# Designing a minibinder for a DsrE family protein

The target is a DsrE family protein from Alphaproteobacteria.

Target sequence: MHPAQDLANLPDPSLRYRVAFEITRAANDTGQVNPALDRVARFINLLGAAGVRPDPGDIVVVMHGPATPSILRDAAYETRFHQANPNSGLIAKLQQAGVAIHVCSFALANQRIERDEVAKGVTIDLAAMVTLANLQLKGWALIL

Starting binder: SHDFPGPVVGEKKREDYTLYYGKNEDVYVFDEDGNEVQKLILHYDKEDAEFIVDLFIERKKKQ

Structure prediction before any mutation:
């Protein structure tokens, strides 16, 4: 039984939650939603339970490493893995909730992904390390 | 009830609230007056979703 009462460190409505999620690990199966993306939705739902609603762009996802295919558009994912991208619905819902999703251009190059193969609305950054440094220097917290 | 948020594949009561599990995998939370008071973004673990709703309910009790 997981009780909801008497827990410490609840979401704090006095804080402005500016948070960056660095996502590098792939799901164990190419047909599975990436659990790291699901964690972002969980975080937003947890904040919402406390009445905390981040502004658009306050929650940032930075994709690189083996996780990079998670942000392919369906046609490109189908070509590589013979199935539609299982993450497409979640990505759209996260973007509708105001999450800014970014991908590292070096990760795209390393995996031979063209710009037009990236899901709509995902921002292509110079480098994840620069994005993460910039965000942290501007006051974003980092969740791995 | 007449205030369904769309196709529903499951329903569960939690105190004065009702959770509707949408076919789109979102979870909609309604109060006893039929108002949607919370919506959870796609969450594959129902037990986590229900726990998050319990946090919401606990907060309302403290207001």
């Amino acid at each position: 039984m997981h009780p909801a009462q008497d827990l410490a460190n609840l979401p704090d409505p006095s804080l402005r939650y500016r948070v960056a999620f660095e996502i590098t690990r792939a799901a164990n199966d190419t047909g599975q939603v990436n659990p790291a993306l699901d964690r972002v939705a969980r975080f937003i739902n947890l904040l919402g339970a406390a009445g905390v609603r981040p502004d658009p762009g306050d929650i940032v996802v930075v994709m690189h490493g083996p996780a990079t295919p998670s942000i392919l558009r369906d046609a490109a994912y189908e070509t590589r893995f013979h199935q539609a991208n299982p993450n497409s619905g979640l990505i759209a819902k996260l973007q509708q909730a105001g999450v800014a999703i970014h991908v590292c251009s070096f990760a795209l190059a390393n995996q031979r992904i063209e710009r037009d193969e990236v899901a709509k609305g995902v921002t292509i950054d110079l480098a994840a390390m620069v994005t993460l440094a910039n965000l942290q220097l501007k006051g974003w917290a980092l969740i791995l | 009830s007449h205030d369904f948020p769309g196709p529903v594949v499951g329903e569960k009561k939690r105190e004065d609230y009702t959770l509707y599990y949408g076919k789109n995998e979102d979870v909609y939370v309604f109060d006893e007056d039929g108002n949607e008071v919370q919506k959870l973004i796609l969450h594959y673990d129902k037990e986590d979703a229900e726990f998050i709703v319990d946090l919401f309910i606990e907060r309302k009790k403290k207001q």

All structures and binding effects here are predicted by computation, not measured in a laboratory.

## The binder's central loop and helix

Q: Binder Ile41 rests against target Ala41, Ile44 and Lys93, and its backbone hydrogen-bonds to target Asn45. Binder Leu42 grazes target Asp38 and Ala41. True or false: I41T+L42M strengthens predicted binding.

A: False; predicted binding gets weaker, and the complex cannot be modelled reliably. Either substitution could be responsible. The starting design remains the incumbent, the best design so far and the basis for the next trial.

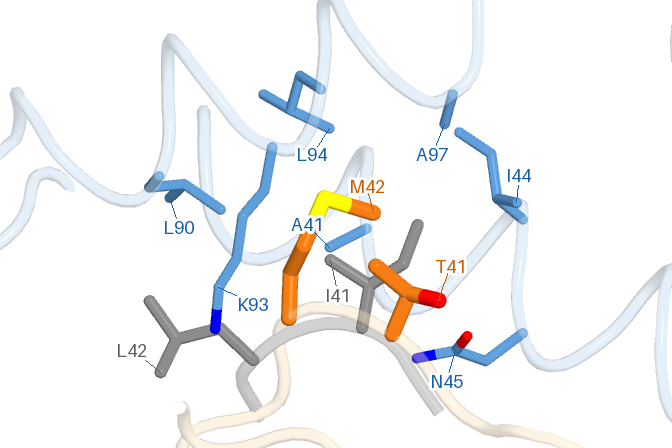
I41T+L42M is shown near target Ala41, Ile44 and Lys93, with old side chains gray, new ones orange and target residues blue. Only one of the repeated predictions is pictured each time, with dashes for its possible hydrogen bonds; the text follows the consensus of the predictions, so the two can differ.

Q: In the binder's helix, Phe51 lies against target His2, Ala4 and Leu7, and Glu58 against target Ala4 and Gln5. Which tag fits F51H+E58N: better, worse or tie?

A: Worse, by prediction, with no dependable placement on the target. Histidine may be too polar for the patch under binder Phe51, though it is not tested alone.

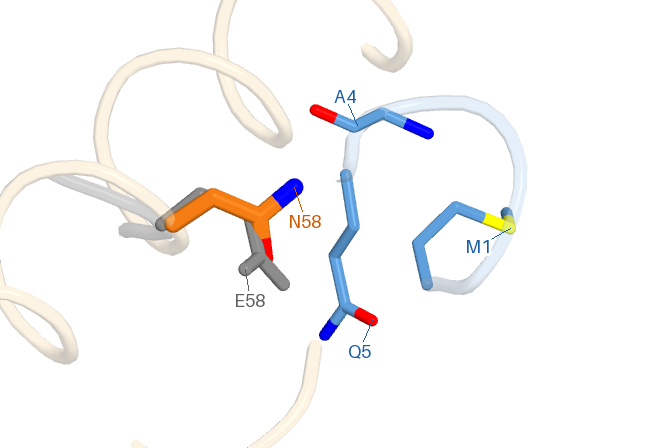
E58N appears with target Met1, Ala4 and Gln5.

Q: Binder His43, in the loop, only brushes target Asp38. Does H43Q raise, lower or preserve binding?

A: It roughly preserves predicted binding. Binder Gln43 hydrogen-bonds to target Asn45, but binder Ile41 loses its packing against target Lys93, and the effects may cancel. The incumbent stays.

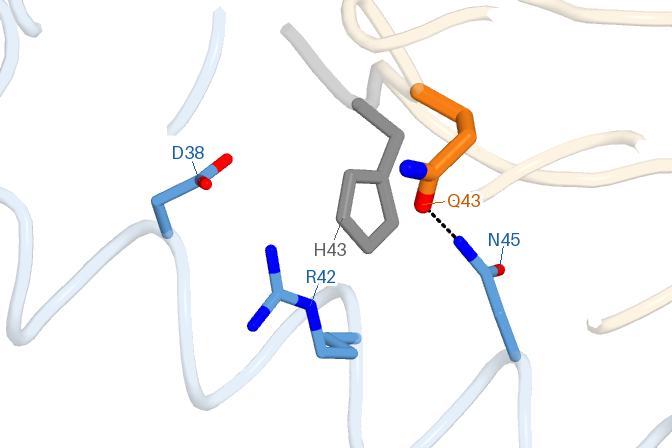
H43Q appears with target Asp38, Arg42 and Asn45.

Q: Binder Asp26, on a strand, forms a salt bridge with target Lys93, and binder Asp48, on the helix, forms one with target Arg42. Would D26Q+D48T be a gain or a loss?

A: A predicted loss, with an uncertain binding mode. Neutral side chains cannot form salt bridges, so at least one of these charge pairs probably matters.

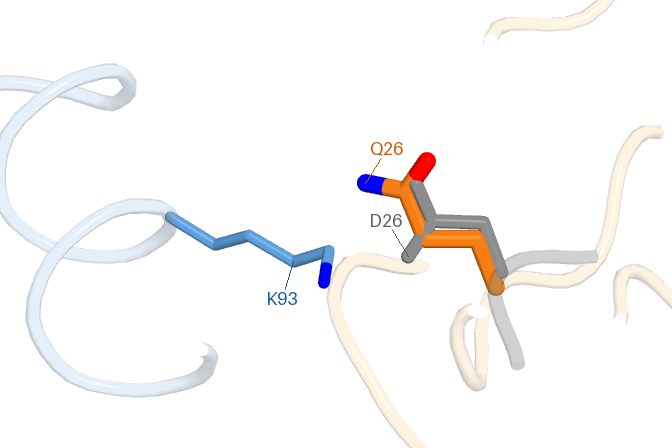
D26Q is shown beside target Lys93.

Q: Binder Ile41 sits among target Ala41, Ile44 and Lys93. Does I41H alone give a better, worse or equivalent binder?

A: A worse binder, as computed, with no clear fit to the target. This largely nonpolar site likely prefers a branched hydrocarbon to a polar ring.

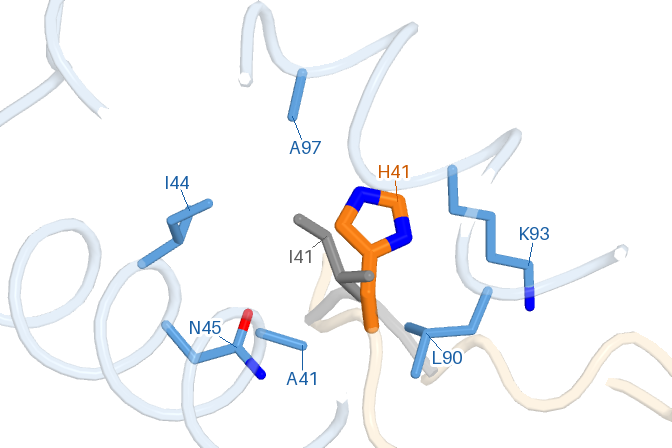
I41H appears among target Ala41, Ile44, Asn45 and Lys93.

## The loop and its neighbouring strand

Q: Binder Glu32, in another loop, has no lasting target contact, while binder Leu42 skims target Asp38 and Ala41. True or false: E32K+L42N strengthens binding.

A: True, predicted binding improves, and this variant becomes the incumbent. Binder Asn42 nestles against target Leu90 and hydrogen-bonds to target Lys93, whose amine suits an amide oxygen. Binder Lys32 still has no stable partner. The contacts point toward L42N, but the pair shares the credit.

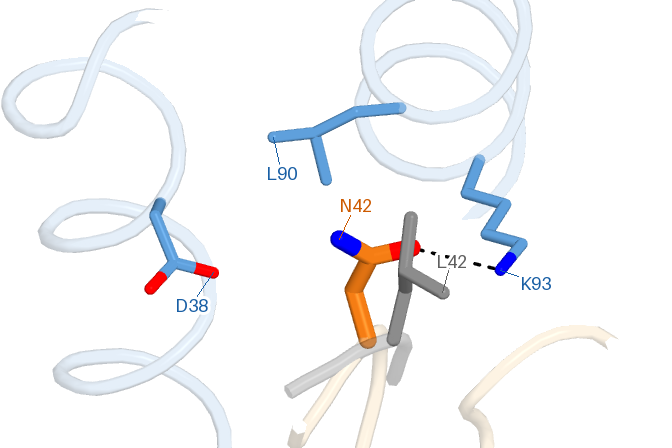
L42N appears with target Asp38, Leu90 and Lys93.

Q: Binder Leu40, on the strand before the loop, leans on target Asn45, and binder Tyr44 on target Asp38. Is L40H+Y44F better, worse or a tie?

A: Far worse in the prediction, which yields no trustworthy complex. The cost may lie in losing leucine's nonpolar packing, tyrosine's hydroxyl near an acidic group, or both.

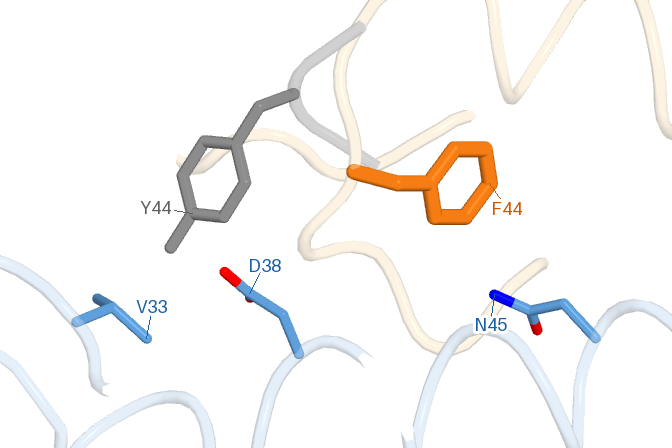
Y44F appears with target Val33, Asp38 and Asn45.

Q: Binder Ile41 now touches target Ala41 and Lys93. On the helix, binder Arg59 hydrogen-bonds to the backbone of target Ala49 and contacts target Ala50. Does I41Q+R59V raise, lower or preserve binding?

A: It lowers predicted binding. Binder Gln41 keeps the backbone bond to target Asn45 but loses the packing, while binder Val59 retains only target Ala50. Binder Leu55 shifts from target Ala4 to Ala49, and binder Phe51 picks up target Met1. A polar residue at binder position 41 is again a plausible cause.

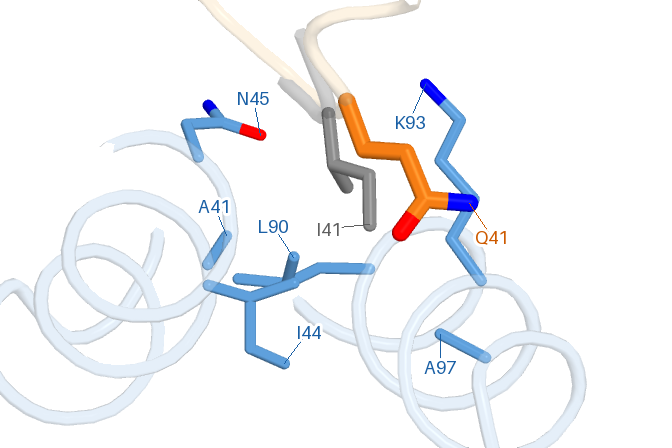
I41Q appears among target Ala41, Asn45 and Lys93.

Q: In this incumbent, binder His43 lightly touches target Arg42 and Asn45. Would H43Q be a gain or a loss here?

A: A predicted gain, and it is carried forward. Binder Gln43 hydrogen-bonds to both residues, as an amide that both donates and accepts can, and lies along target Arg42. The same substitution ties without E32K+L42N, so perhaps the neighbouring Asn42 positions the binder loop more favorably.

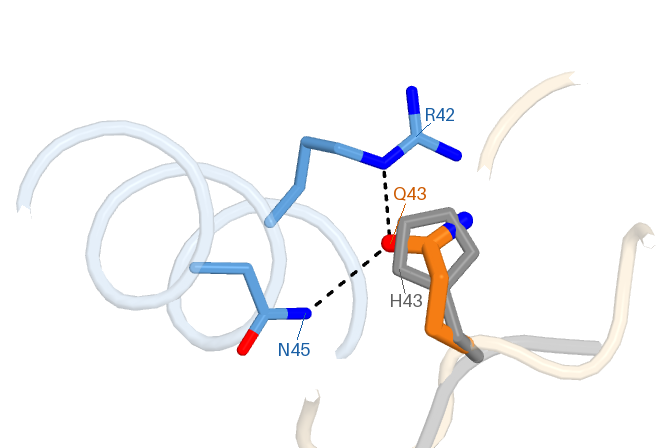
H43Q is shown with target Arg42 and Asn45.

Q: Binder Gln38, on the strand, hydrogen-bonds to the backbone of target Asn45. How would you evaluate Q38L: better binder, worse binder or equivalent?

A: Better binder, by prediction, and the new incumbent. Binder Leu38 gives up that bond and settles against target Gly48 and Ala49. These small residues likely leave a flat patch of helix that a hydrophobic side chain covers well.

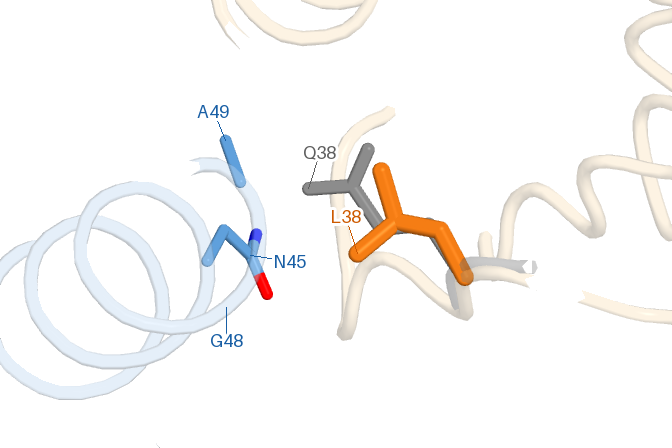
Q38L appears with target Asn45, Gly48 and Ala49.

Q: Binder Tyr44 now hydrogen-bonds to target Asp38. True or false: Y44H strengthens binding.

A: False; predicted binding is essentially unchanged. Binder His44 keeps the bond, suggesting that either ring can supply the donor, although binder Gln43 loses its bond to target Asn45. The incumbent retains tyrosine.

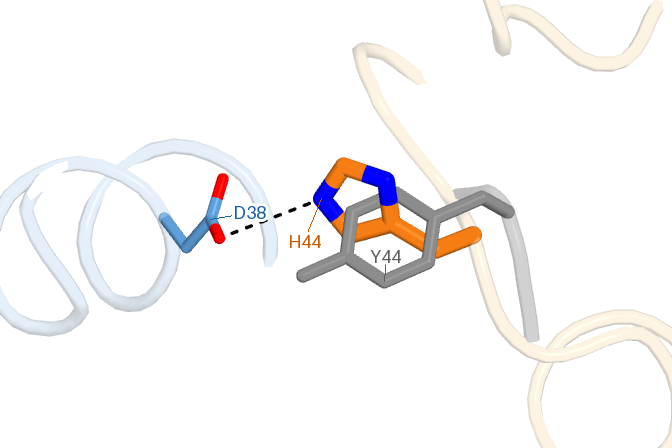
Y44H is shown beside target Asp38.

## Around target Ala50 and the target's N-terminus

Q: Binder Val37, on the strand, grazes target Arg53. Binder Arg59 still bonds to the backbone of target Ala49 and touches target Ala50. Which tag fits V37Q+R59D: better, worse or tie?

A: Better, as computed, and both substitutions join the incumbent. Binder Gln37 still only grazes target Arg53, and binder Asp59 keeps just target Ala50. Binder Leu38, Phe51 and Ile52 lose packing against target Gly48, Leu7 and Asn45, respectively. The contacts do not explain this improvement.

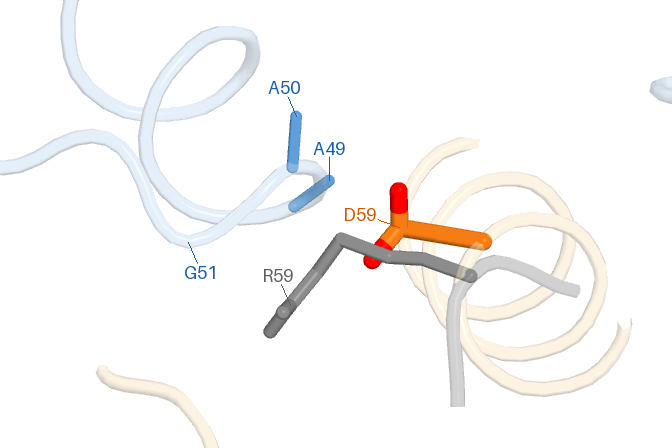
R59D appears with target Ala49, Ala50 and Gly51.

Q: Binder Arg14, on the first strand, lies against target Met1. Does R14W raise, lower or preserve binding?

A: It lowers predicted binding sharply. Binder Trp14 finds no consistent contact, and a new hydrogen bond from binder Asn42 to target Asp38 does not compensate. A bulky, rigid ring may be unable to follow the target's chain end as flexible arginine can.

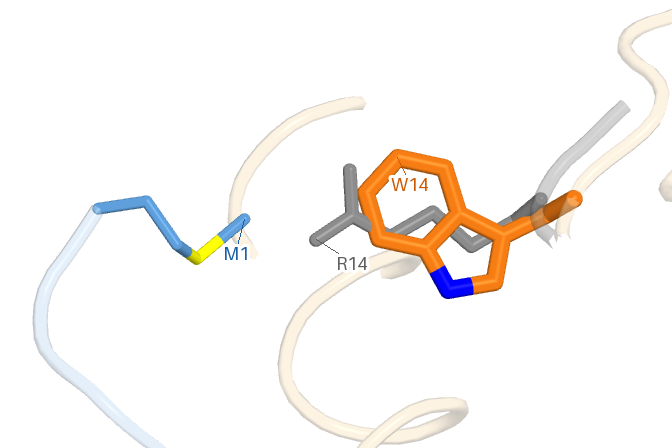
R14W is shown with target Met1.

Q: Binder Leu40 contacts target Asn45, and binder Leu55, on the helix, contacts target Ala4. Would L40R+L55R be a gain or a loss?

A: A large predicted loss, leaving no convincing bound arrangement. Long, charged side chains are probably costly to bury where the leucines sit, though the trial cannot separate the two sites.

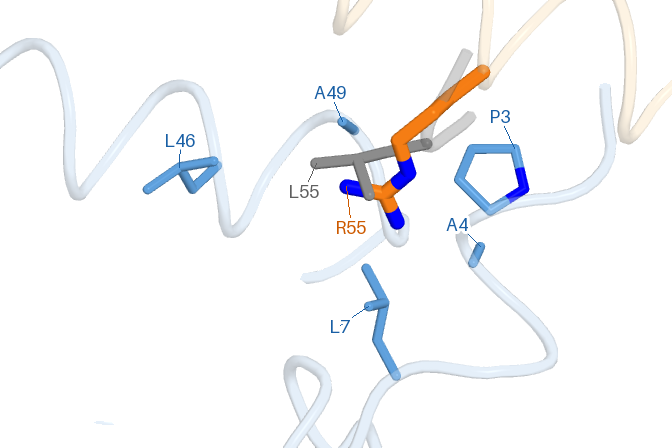
L55R appears among target Ala4, Leu7, Leu46 and Ala49.

Q: On the binder helix, Glu50 rests on target Met1, and Asp54 brushes target Met1 and Ala4. Does E50I+D54E give a better, worse or equivalent binder?

A: A far worse binder is predicted, and its position on the target is unresolved. D54E preserves charge and E50I removes it, but these modest contacts do not account for so large a drop.

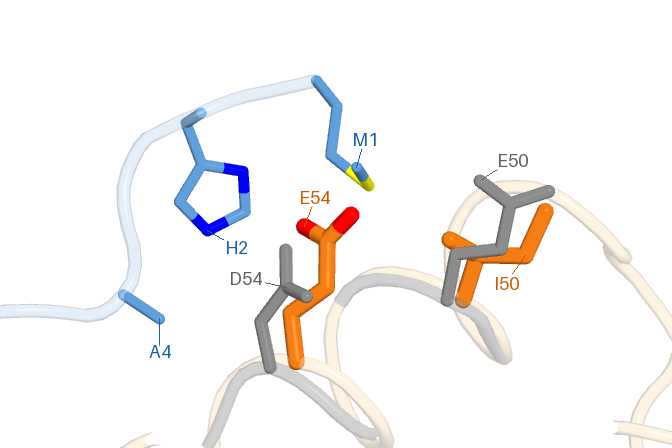
E50I+D54E is overlaid on the earlier design's pose, near target Met1, His2 and Ala4.

## Around target Lys93 and Asn45

Q: Binder Asn24, in a loop, hydrogen-bonds through its backbone to target Lys93, while binder Lys39, on the strand, skims target Asn45. True or false: N24G+K39F strengthens binding.

A: False; predicted binding gets weaker. Both positions keep their contacts. Binder Asn42 trades its bond to target Lys93 for one to target Asp38, and binder Glu58 gains one to target Gln5. That trade, or glycine's added flexibility, may be the cost.

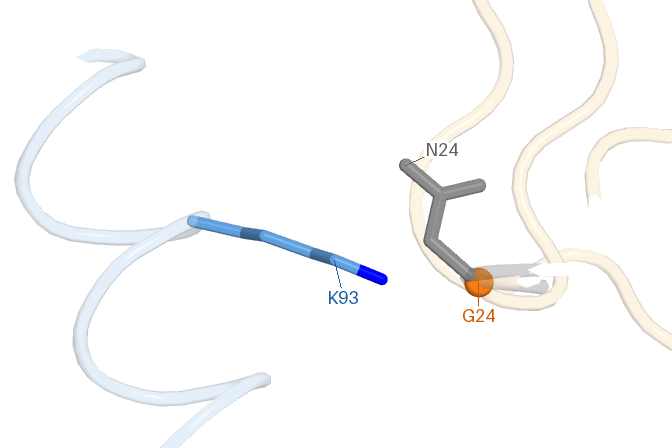
N24G is shown beside target Lys93.

Q: Binder Gln43 hydrogen-bonds to target Asn45, and binder Leu55 touches target Ala4. Is Q43V+L55I better, worse or a tie?

A: Worse, by prediction. Binder Val43 hardly reaches target Asn45, and binder Ile55 moves to target Ala49. Binder Leu38 gains packing against target Gly48 and Ala49, as does binder Tyr44 against target Asp38. These additions apparently cannot offset the missing hydrogen bond, the shifted helix contact, or both.

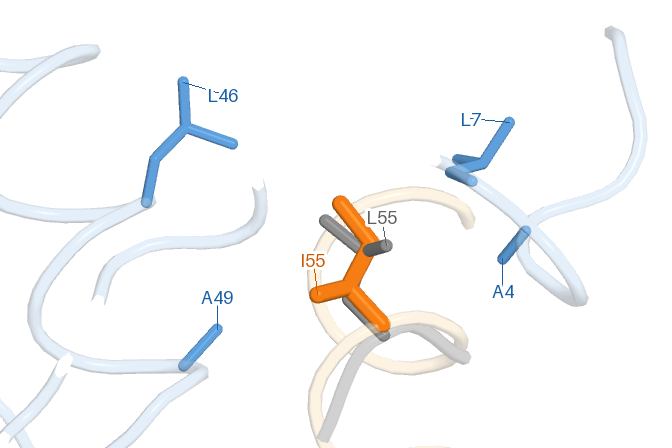
L55I appears among target Ala4, Leu7, Leu46 and Ala49.

Q: Binder Ile41 contacts target Ala41 and Lys93 and makes its backbone bond to target Asn45. Binder Phe51 covers target Met1, His2 and Ala4. Does I41P+F51Y raise, lower or preserve binding?

A: It lowers predicted binding greatly, and no reliable complex emerges. Proline lacks a backbone NH and constrains the loop, so it may break the bond to target Asn45. Burying tyrosine's hydroxyl could also hurt.

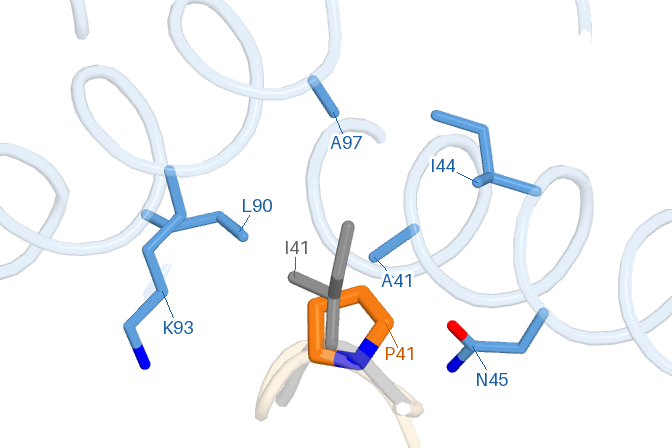
I41P is overlaid on the earlier design's pose, near target Ala41, Asn45 and Lys93.

Q: Binder Ile52, on the helix, lightly touches target Arg42, Asn45, Leu46 and Ala49, and binder Asp54 grazes target Met1 and Ala4. Would I52E+D54W be a gain or a loss?

A: A large predicted loss, with the binding mode left in doubt. Glutamate may bring charge onto a partly nonpolar surface, and tryptophan may crowd the target's N-terminus. The incumbent stands.

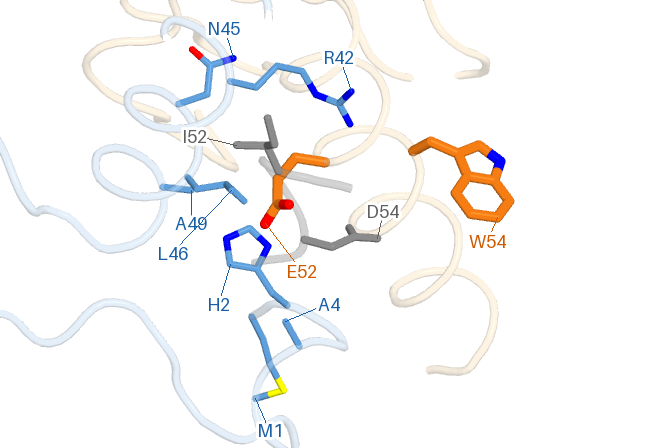
I52E+D54W appears with target Met1, Ala4, Arg42, Asn45, Leu46 and Ala49.

## What this target wants

The best design carries E32K+V37Q+Q38L+L42N+H43Q+R59D. It is predicted to bind far better than the starting design, and its interface is modelled with confidence.

Final binder: SHDFPGPVVGEKKREDYTLYYGKNEDVYVFDKDGNEQLKLINQYDKEDAEFIVDLFIEDKKKQ

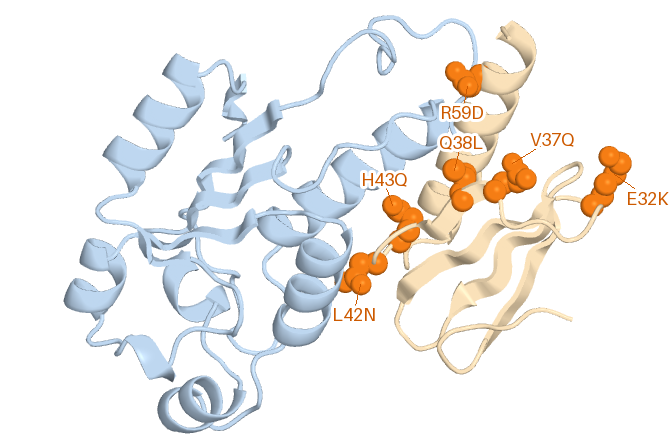
The final complex shows the target in pale blue, the binder in pale orange and side chains changed from the start as orange spheres.

In the binder's loop, the predictions favor a hydrophobic anchor followed by hydrogen-bonding side chains. Binder Ile41 packs against target Ala41 and Lys93 while its backbone holds target Asn45. Binder Asn42, Gln43 and Tyr44 bond to target Lys93, Asn45 and Asp38, respectively, with histidine an about equal alternative to the tyrosine.

Around the loop, they favor acidic binder Asp26 and Asp48 opposite target Lys93 and Arg42. Nonpolar side chains suit binder strand positions 38 and 40, although the packing at 38 comes and goes. They also suit the binder's helix face, where Phe51, Leu55 and Phe56 cover the target's N-terminal segment and Ala49. Binder Arg14 and Glu50 appear worth keeping beside target Met1.

The predictions disfavor histidine at binder position 41 and tryptophan at 14. With less certainty, since the substitutions come in pairs, they also argue against other polar residues or proline at 41, neutralizing both salt bridges, and putting charge at binder positions 40, 52 and 55.